The starting design is a 118-residue nanobody that lies across a β-sheet of the citrate lyase acyl carrier protein from Desulfovibrio, also reaching nearby loops and a helix. All structures and binding outcomes described here are computed predictions, not measurements.

Target sequence: MSARISALAGTLESNDILITISSVDGGANSVSLSSIVINQFGPAIRAVIDQCLASSGLSGVEVTAQDKGALECTIKARMETAIARYKEKM

Starting nanobody, numbered sequentially along the chain: QVQLVESGGGLVQAGGSLRLSCAASGFTGPIYTSAWFRRAPGKEREFVAAISWSTGTTFYTDSVKGRFTISRDHAKNTVSLQMNSLRPEDTAVYYCATEERYGYADYWGQGTRVTVSA

Backbone model:
């Protein structure tokens, strides 16, 4: 019934992260993270993504992220851009 | 207006191959990242593969590594996904997505359906 929405931000370059936000059925949010530094920094990267998503007020979305070693400020910037693009499509 | 058009989907037996293409038109600046996503029946859209246009760097989800190859063609503004050793669980609608770096927006295609029969 409802339109499917997806928004993309970021790149696969060194020190960047590629973020996608997609609408899903149901109200729960979820995050799927791949990272070249997952073992060392996975929880920290995930925490930044979760915080941005919580602050967004979005529900019923899945965030996928492919991290190439992004700094926390880069992760936040890409998440904010993806959220803004997603909301413009709502 | 920017458009992404996927093609190459179809029905194939397990173990077979398909090549998907994503033709991009209407871009006013350089394409920096293209990606393939898929949505299987009853599931959410998932990342499959991505490529940097400038460097050719690729990234694949674990379930397709060694079987799928993403590539780009600067002259034709196309990104392709070569899918080998296909499995029934690869059955999905496949979507192409692209972002311009100096970025007015992200862009998505409408999808091409791939069905892999046992």
């Amino acid at each position: 019934m409802s339109a499917r929405i997806s928004a993309l931000a970021g790149t696969l370059e060194s020190n960047d992260i590629l973020i996608t936000i997609s609408s899903v059925d149901g109200g729960a949010n979820s995050v799927s993270l791949s990272s070249i530094v997952i073992n060392q920094f996975g929880p920290a990267i995930r925490a930044v993504i979760d915080q941005c998503l919580a602050s967004s007020g979005l529900s019923g979305v899945e965030v996928t992220a492919q991290d190439k070693g992004a700094l926390e400020c880069t992760i936040k910037a890409r998440m904010e851009t993806a959220i803004a693009r997603y909301k413009e499509k709502m | 207006q920017v458009q992404l058009v996927e093609s190459g989907g179809g029905l194939v037996q397990a173990g077979g191959s398909l090549r998907l293409s994503c033709a991009a038109s209407g871009f006013t600046g350089p394409i920096y990242t293209s990606a393939w996503f898929r949505r299987a029946p009853g599931k959410e859209r998932e990342f499959v593969a991505a490529i940097s246009w400038s460097t050719g760097t690729t990234f694949y989800t674990d379930s397709v590594k060694g079987r799928f190859t993403i590539s780009r063609d600067h002259a034709k503004n196309t990104v392709s996904l070569q899918m080998n050793s296909l499995r029934p669980e690869d059955t999905a609608v496949y979507y192409c997505a692209t972002e311009e770096r100096y970025g007015y927006a992200d862009y998505w295609g409408q999808g091409t359906r791939v069905t892999v029969s046992a």

The binder's framework covers the sheet: F37 rests on target T20, F47 on target Q66, and W108 on target S6 and T20. In CDR1, T33 lies against target L18. In CDR2, A50 and F59 meet target L12, while S52 hydrogen bonds to target E13. CDR3 forms salt bridges with the helix, from E99 to target R85 and from D106 to target K89. Every substitution below is in the binder, and each design is compared with the reference, meaning the best design so far.

The first design, T55S/T57S/Y102D, is expected to enhance affinity greatly and becomes the reference. Both CDR2 threonines only graze the target, whereas S55 hydrogen bonds to target E13, and S57 to target K68 and the L12 backbone. Serine keeps the hydroxyl without the methyl group, which may let it orient more freely. Position 102 makes no lasting contact in either form, and the three effects cannot be separated.

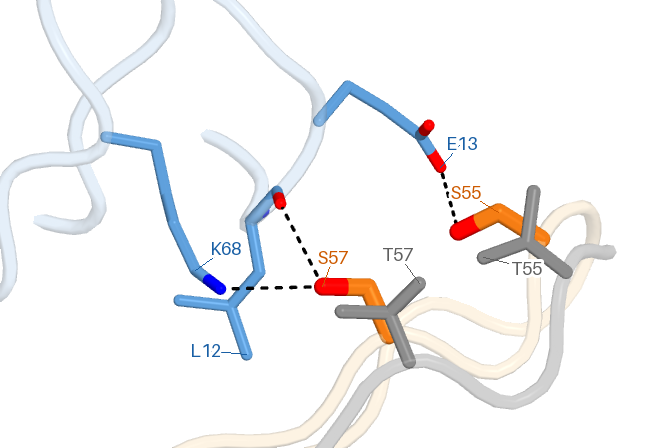
T55S and T57S beside target L12, E13 and K68, with old side chains in gray, new ones in orange and target residues in blue. These views use one predicted model apiece and draw its polar contacts as dashes; the text goes by what most predictions agree on, which may be fewer bonds.

T33E/S52L/A105S is expected to reduce affinity sharply. In the reference, T33 hydrogen bonds to the target G10 backbone, S52 bonds to target E13, and A105 in CDR3 brushes target R85. The variant cannot be placed reliably. Leucine has no hydroxyl to offer, and glutamate adds charge near an acidic target loop, so either could contribute.

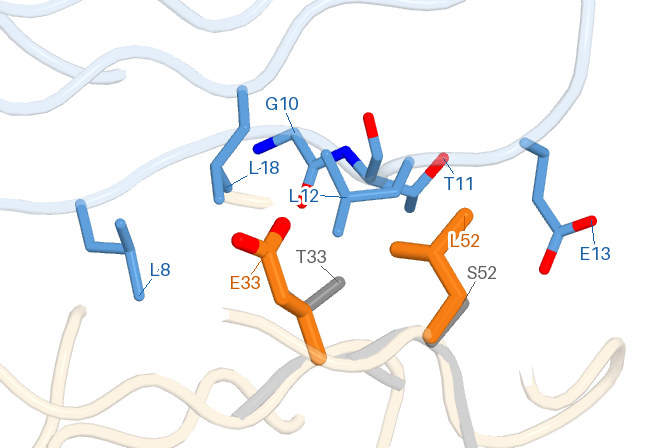
T33E and S52L, overlaid on the reference pose, with target L8, G10 to E13, and L18.

A large reduction in affinity is also expected for S52L/S55T/A105P. This design replaces both serines that bond to target E13 and puts a backbone-constraining proline in CDR3. Its binding mode is uncertain, so a weakened hold on that glutamate is only a plausible explanation.

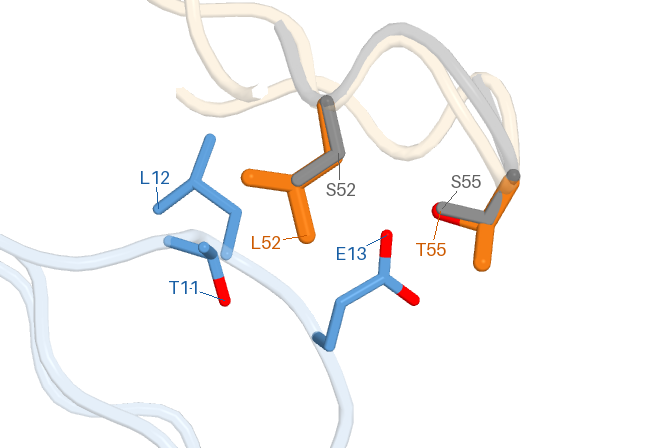
S52L and S55T, superimposed on the reference pose, near target T11, L12 and E13.

On its own, T33S is expected to reduce affinity. Serine keeps the hydrogen bond to the target G10 backbone but gives up the packing against target L18, and binder S57 loses its hydrogen bonds too. Here threonine's methyl group seems useful, perhaps steadying the surrounding interface.

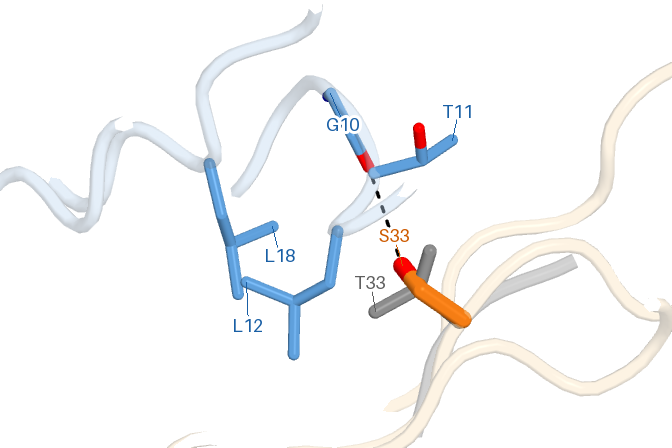
T33S with target G10, T11, L12 and L18.

E99Y, in CDR3, is expected to reduce affinity greatly. The glutamate packs against target A9, bonds to the target G10 backbone and pairs with target R85. With tyrosine, no dependable arrangement emerges. A bulky, neutral ring cannot form the salt bridge, which suggests that this site needs the carboxylate.

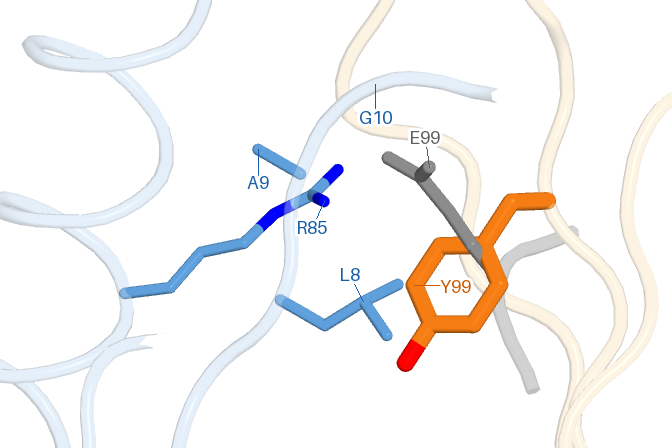
E99Y beside target L8, A9, G10 and R85.

With A50F, in CDR2, expected affinity falls steeply. Alanine sits against target L12. Phenylalanine reaches target T11 as well, but the binder shifts: its T33 leaves target G10 and L18, and its E44 leaves target V24. The ring probably needs more room than the site offers, so a local gain in contact costs contacts elsewhere.

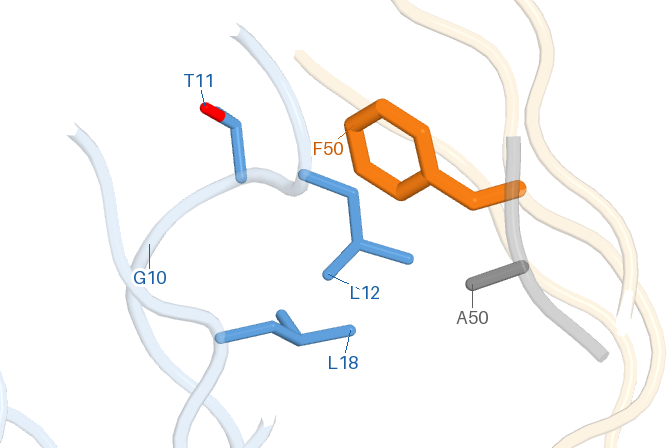
A50F among target G10, T11, L12 and L18.

T33N/S52L/S57R is expected to reduce affinity by a wide margin. R57 gains a salt bridge to target E13, but the bonds that S57 makes to target L12 and K68 disappear. L52 rests on target T11 and E13 without hydrogen bonding, and N33 only skims the surface. The binder moves, and even a further salt bridge, from its R39 to target E62, apparently fails to compensate.

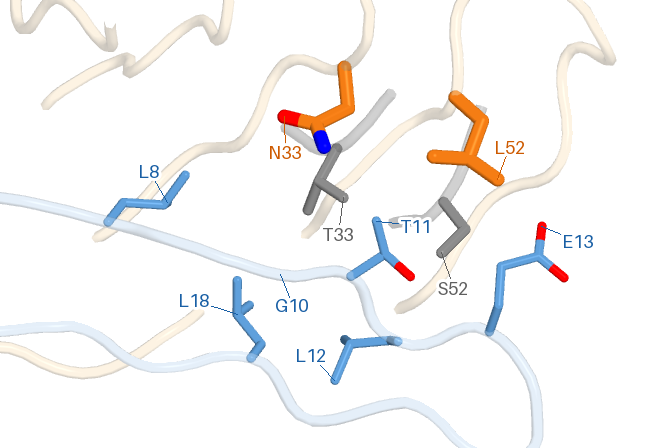
T33N and S52L with target L8, G10 to E13, and L18.

For S52L/A105P, the expectation is much reduced affinity. The hydroxyl that bonds to target E13 from position 52 is gone, proline replaces an alanine at the edge of target R85, and the complex is poorly defined. Keeping binder S55 therefore does not rescue this pair, though neither substitution is isolated.

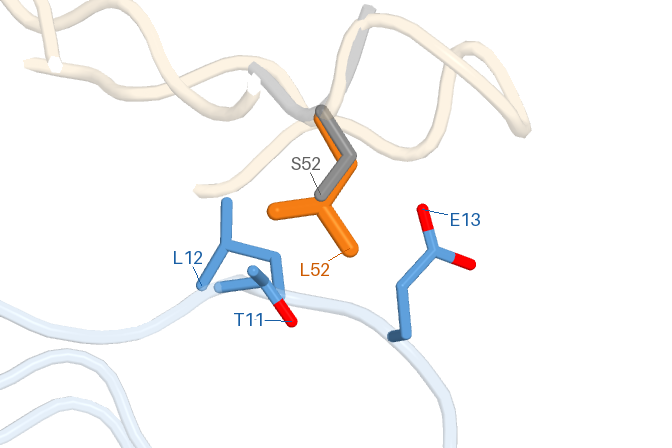
S52L, laid onto the reference pose, beside target T11, L12 and E13.

The CDR3 pair A97S/Y104M is expected to reduce affinity strongly. A97 has only glancing contact with target L8, as does Y104 with target R85, yet the variant has no reliable placement. These sparse contacts do not explain the result.

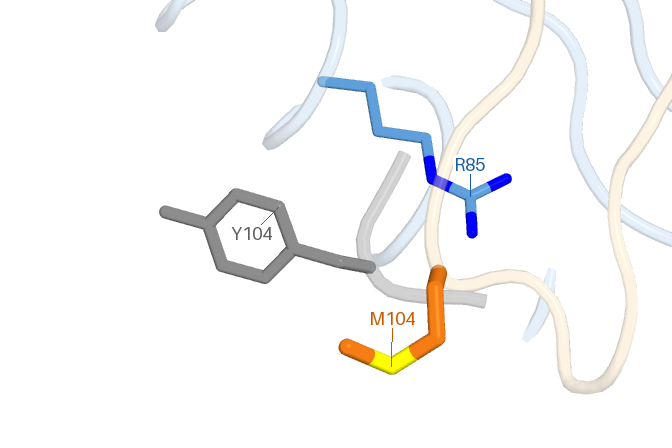
Y104M and target R85.

Y32E, in CDR1, is expected to enhance affinity and is carried into the reference. Both side chains pack against target T11, so this contact does not require a ring. Binder F59 now also rests on target K68. A small adjustment across the interface may be responsible, since the glutamate itself gains no salt bridge.

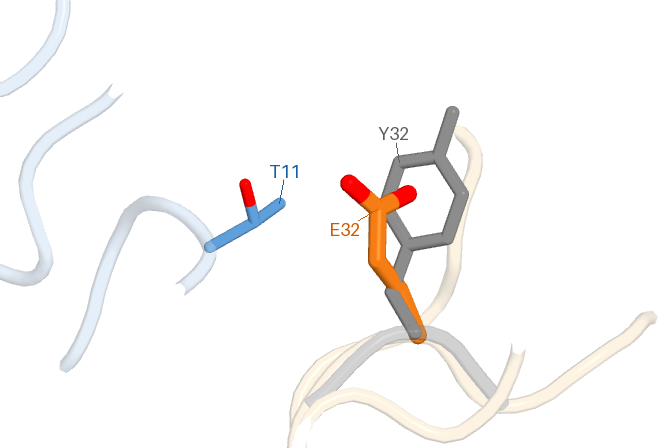
Y32E next to target T11.

Against this new reference, S57N/Y104N/D106Y is expected to reduce affinity greatly. D106 packs against target A7 and L8, bonds to the L8 backbone and pairs with target K89, and tyrosine removes its charge. The design also replaces the hydrogen-bonding S57 and the lightly engaged Y104. Without a trustworthy pose, the loss cannot be traced to one position.

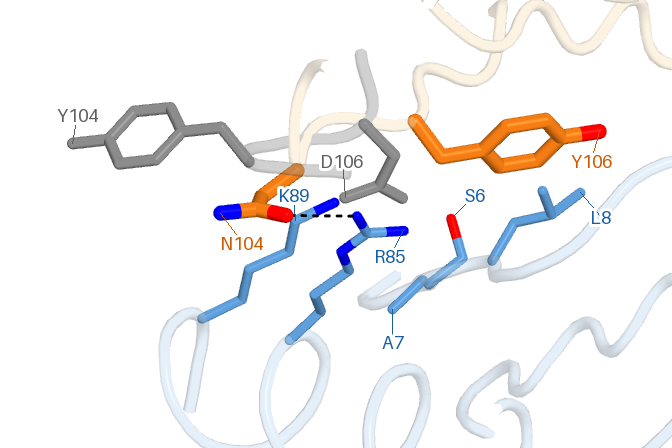
D106Y and Y104N with target S6, A7, L8, R85 and K89.

Affinity is expected to drop sharply with F59L/G103D. The CDR2 phenylalanine spans target L12, S34, Q66 and K68, of which leucine keeps only L12 and Q66. In CDR3, the G103 backbone bonds to target R85, whereas D103 finds no stable partner despite its complementary charge. Both the ring's breadth and glycine's conformational freedom may matter.

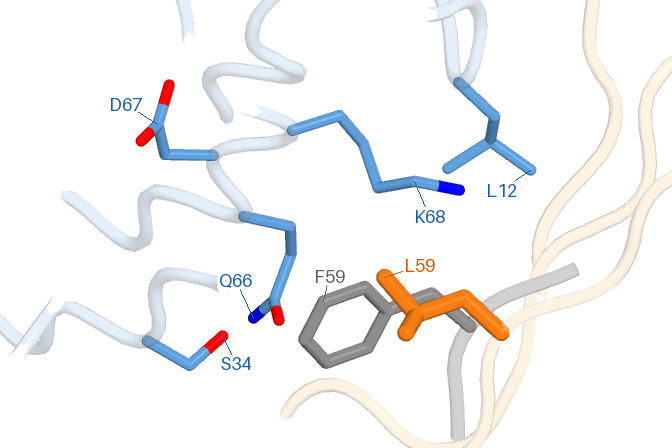
F59L among target L12, S34, Q66, D67 and K68.

S52T/Y104T is expected to enhance affinity, and both substitutions join the reference. T52 keeps the bond that S52 now makes to the target L12 backbone, but packs against target E13 instead of hydrogen bonding to it. Position 104 grazes target R85 before and after. Threonine's mix of hydroxyl and methyl may suit position 52, although either substitution could supply the gain.

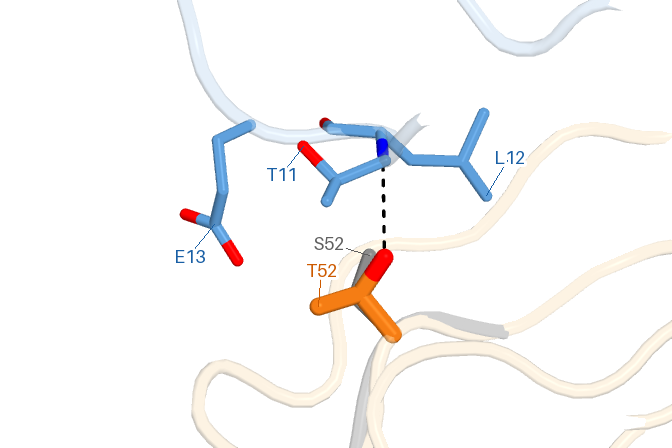
S52T beside target T11, L12 and E13.

Reduced affinity is expected from T52N/A105M. N52 hydrogen bonds to target E13 but loses the bond to the target L12 backbone, while M105 extends along target R85, E88 and K89, well beyond alanine's reach. The backbone bond may be worth more than these additions, or methionine may carry a cost of its own.

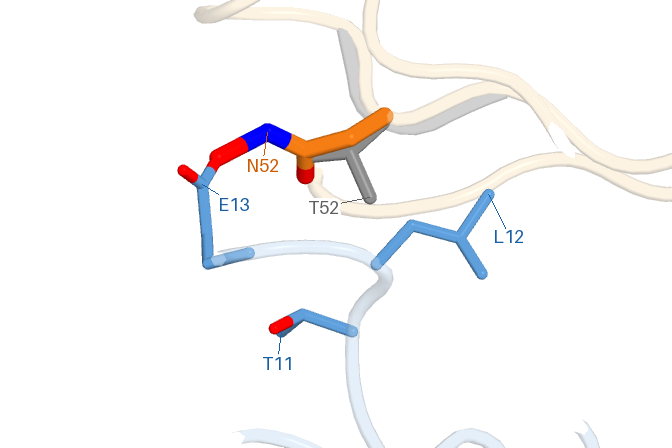
T52N with target T11, L12 and E13.

The charge reversal D106R is expected to reduce affinity severely. It removes the aspartate that engages the target L8 backbone and K89, and leaves the binder's position unresolved. A long, positive side chain would probably repel that lysine and fit poorly against the strand. This single substitution shows that position 106 matters to the prediction in its own right.

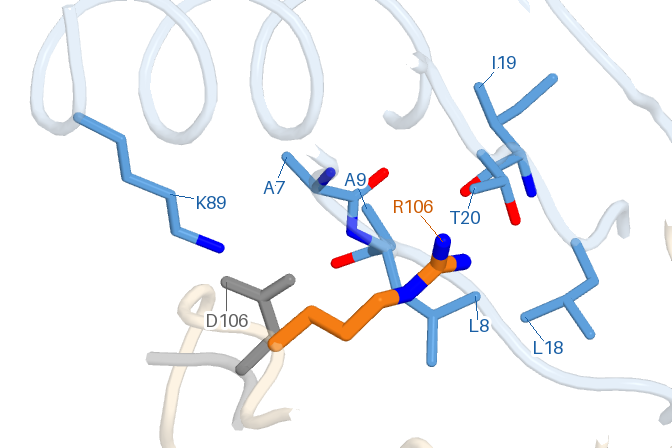
D106R, overlaid on the reference pose, with target A7 to A9, L18 to T20, and K89.

T104S is expected to leave affinity about the same, so the reference keeps threonine. The S104 backbone hydrogen bonds to target R85, which T104 scarcely reaches. An extra hydrogen bond in a model need not bring a net benefit, possibly because exposed groups bond just as well to water.

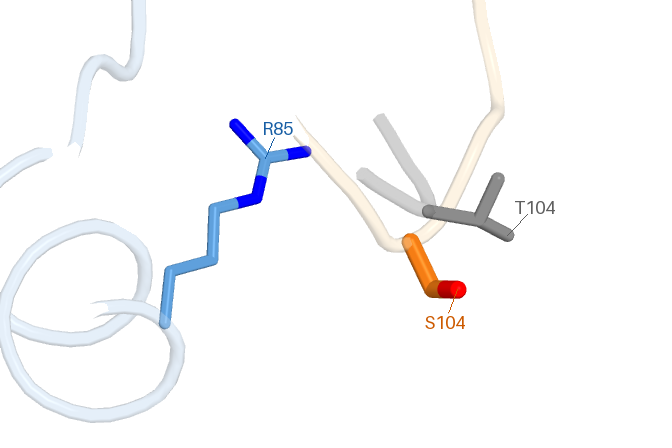
T104S and target R85.

S55G/T104L is expected to reduce affinity greatly. Glycine lacks the hydroxyl with which S55 bonds to target E13, and it only brushes that residue. L104 gains the same backbone bond to target R85 as S104. Losing the serine is a reasonable explanation, but a penalty from leucine cannot be excluded.

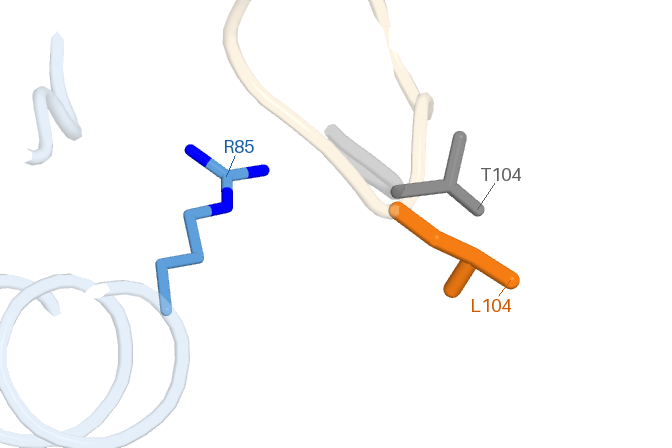
T104L beside target R85.

With S57Y/D106W, a large loss of affinity is expected. Two small polar residues give way to aromatics: S57, which bonds to target L12 and K68, and D106, which bonds to target L8 and K89. No convincing complex results, consistent with crowding and the loss of the salt bridge.

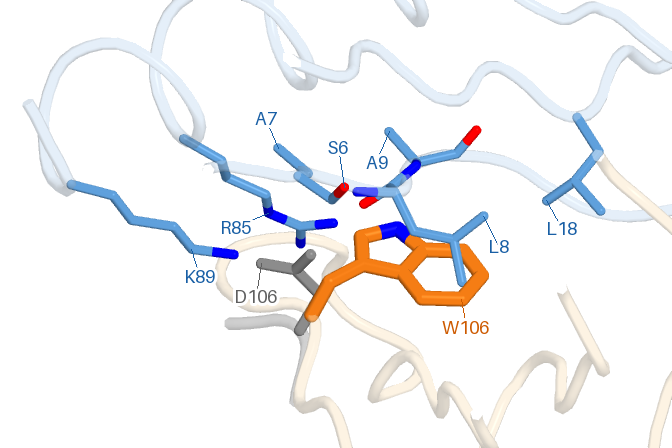
D106W, superimposed on the reference pose, with target S6 to A9, L18, R85 and K89.

T33N/T104Y/A105P is expected to reduce affinity steeply. N33 keeps the bond to the target G10 backbone but packs against target T11 in place of L18. The Y104 backbone gains a bond to target R85, which P105, like alanine, hardly contacts. The lost packing echoes T33S, though the CDR3 substitutions may contribute as well.

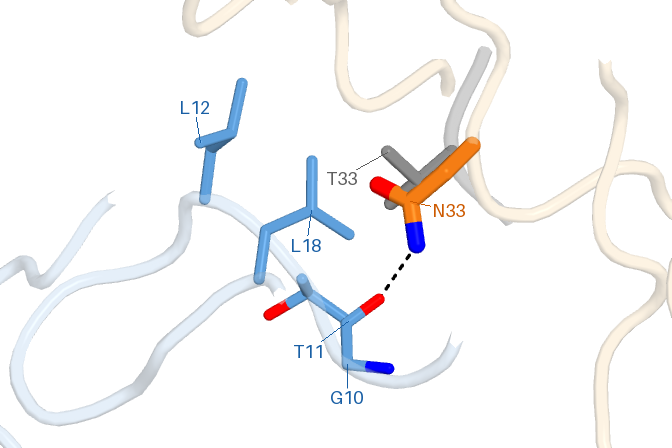
T33N with target G10, T11, L12 and L18.

The best design overall is Y32E/S52T/T55S/T57S/Y102D/Y104T, with greatly enhanced predicted affinity relative to the start.

Its sequence is: QVQLVESGGGLVQAGGSLRLSCAASGFTGPIETSAWFRRAPGKEREFVAAITWSSGSTFYTDSVKGRFTISRDHAKNTVSLQMNSLRPEDTAVYYCATEERDGTADYWGQGTRVTVSA

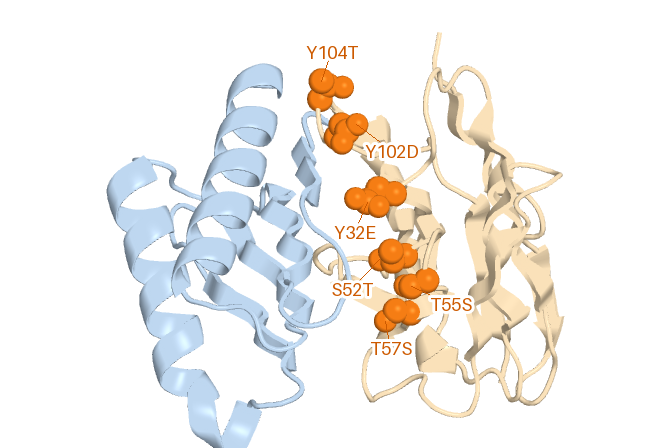
The whole final complex, with the target in pale blue, the binder in pale orange and side chains that differ from the start as orange spheres.

Against this target, the predictions favor small hydroxyl-bearing side chains along the target's G10 to E13 loop. In the binder, that means threonine at 33, where it also covers target L18, threonine or serine at 52, and serines at 55 and 57. They favor a small residue at binder position 50 and glutamate over tyrosine at 32. Toward the helix, they favor the binder's acidic E99 and D106, each combining a bond to the target backbone with a salt bridge, to target R85 and K89 respectively.

Binder F37, F47 and W108 supply aromatic cover for the sheet, although they are never varied, and the case for keeping F59 and G103 rests on one joint change. Binder position 104 accepts threonine or serine. The predictions argue against bulk at 50, tyrosine at 99 and positive charge at 106. They also disfavor every combination containing leucine at 52, a large residue at 57 or proline at 105. Overall, they reward a close polar fit to the target's backbone more consistently than added contact from larger side chains.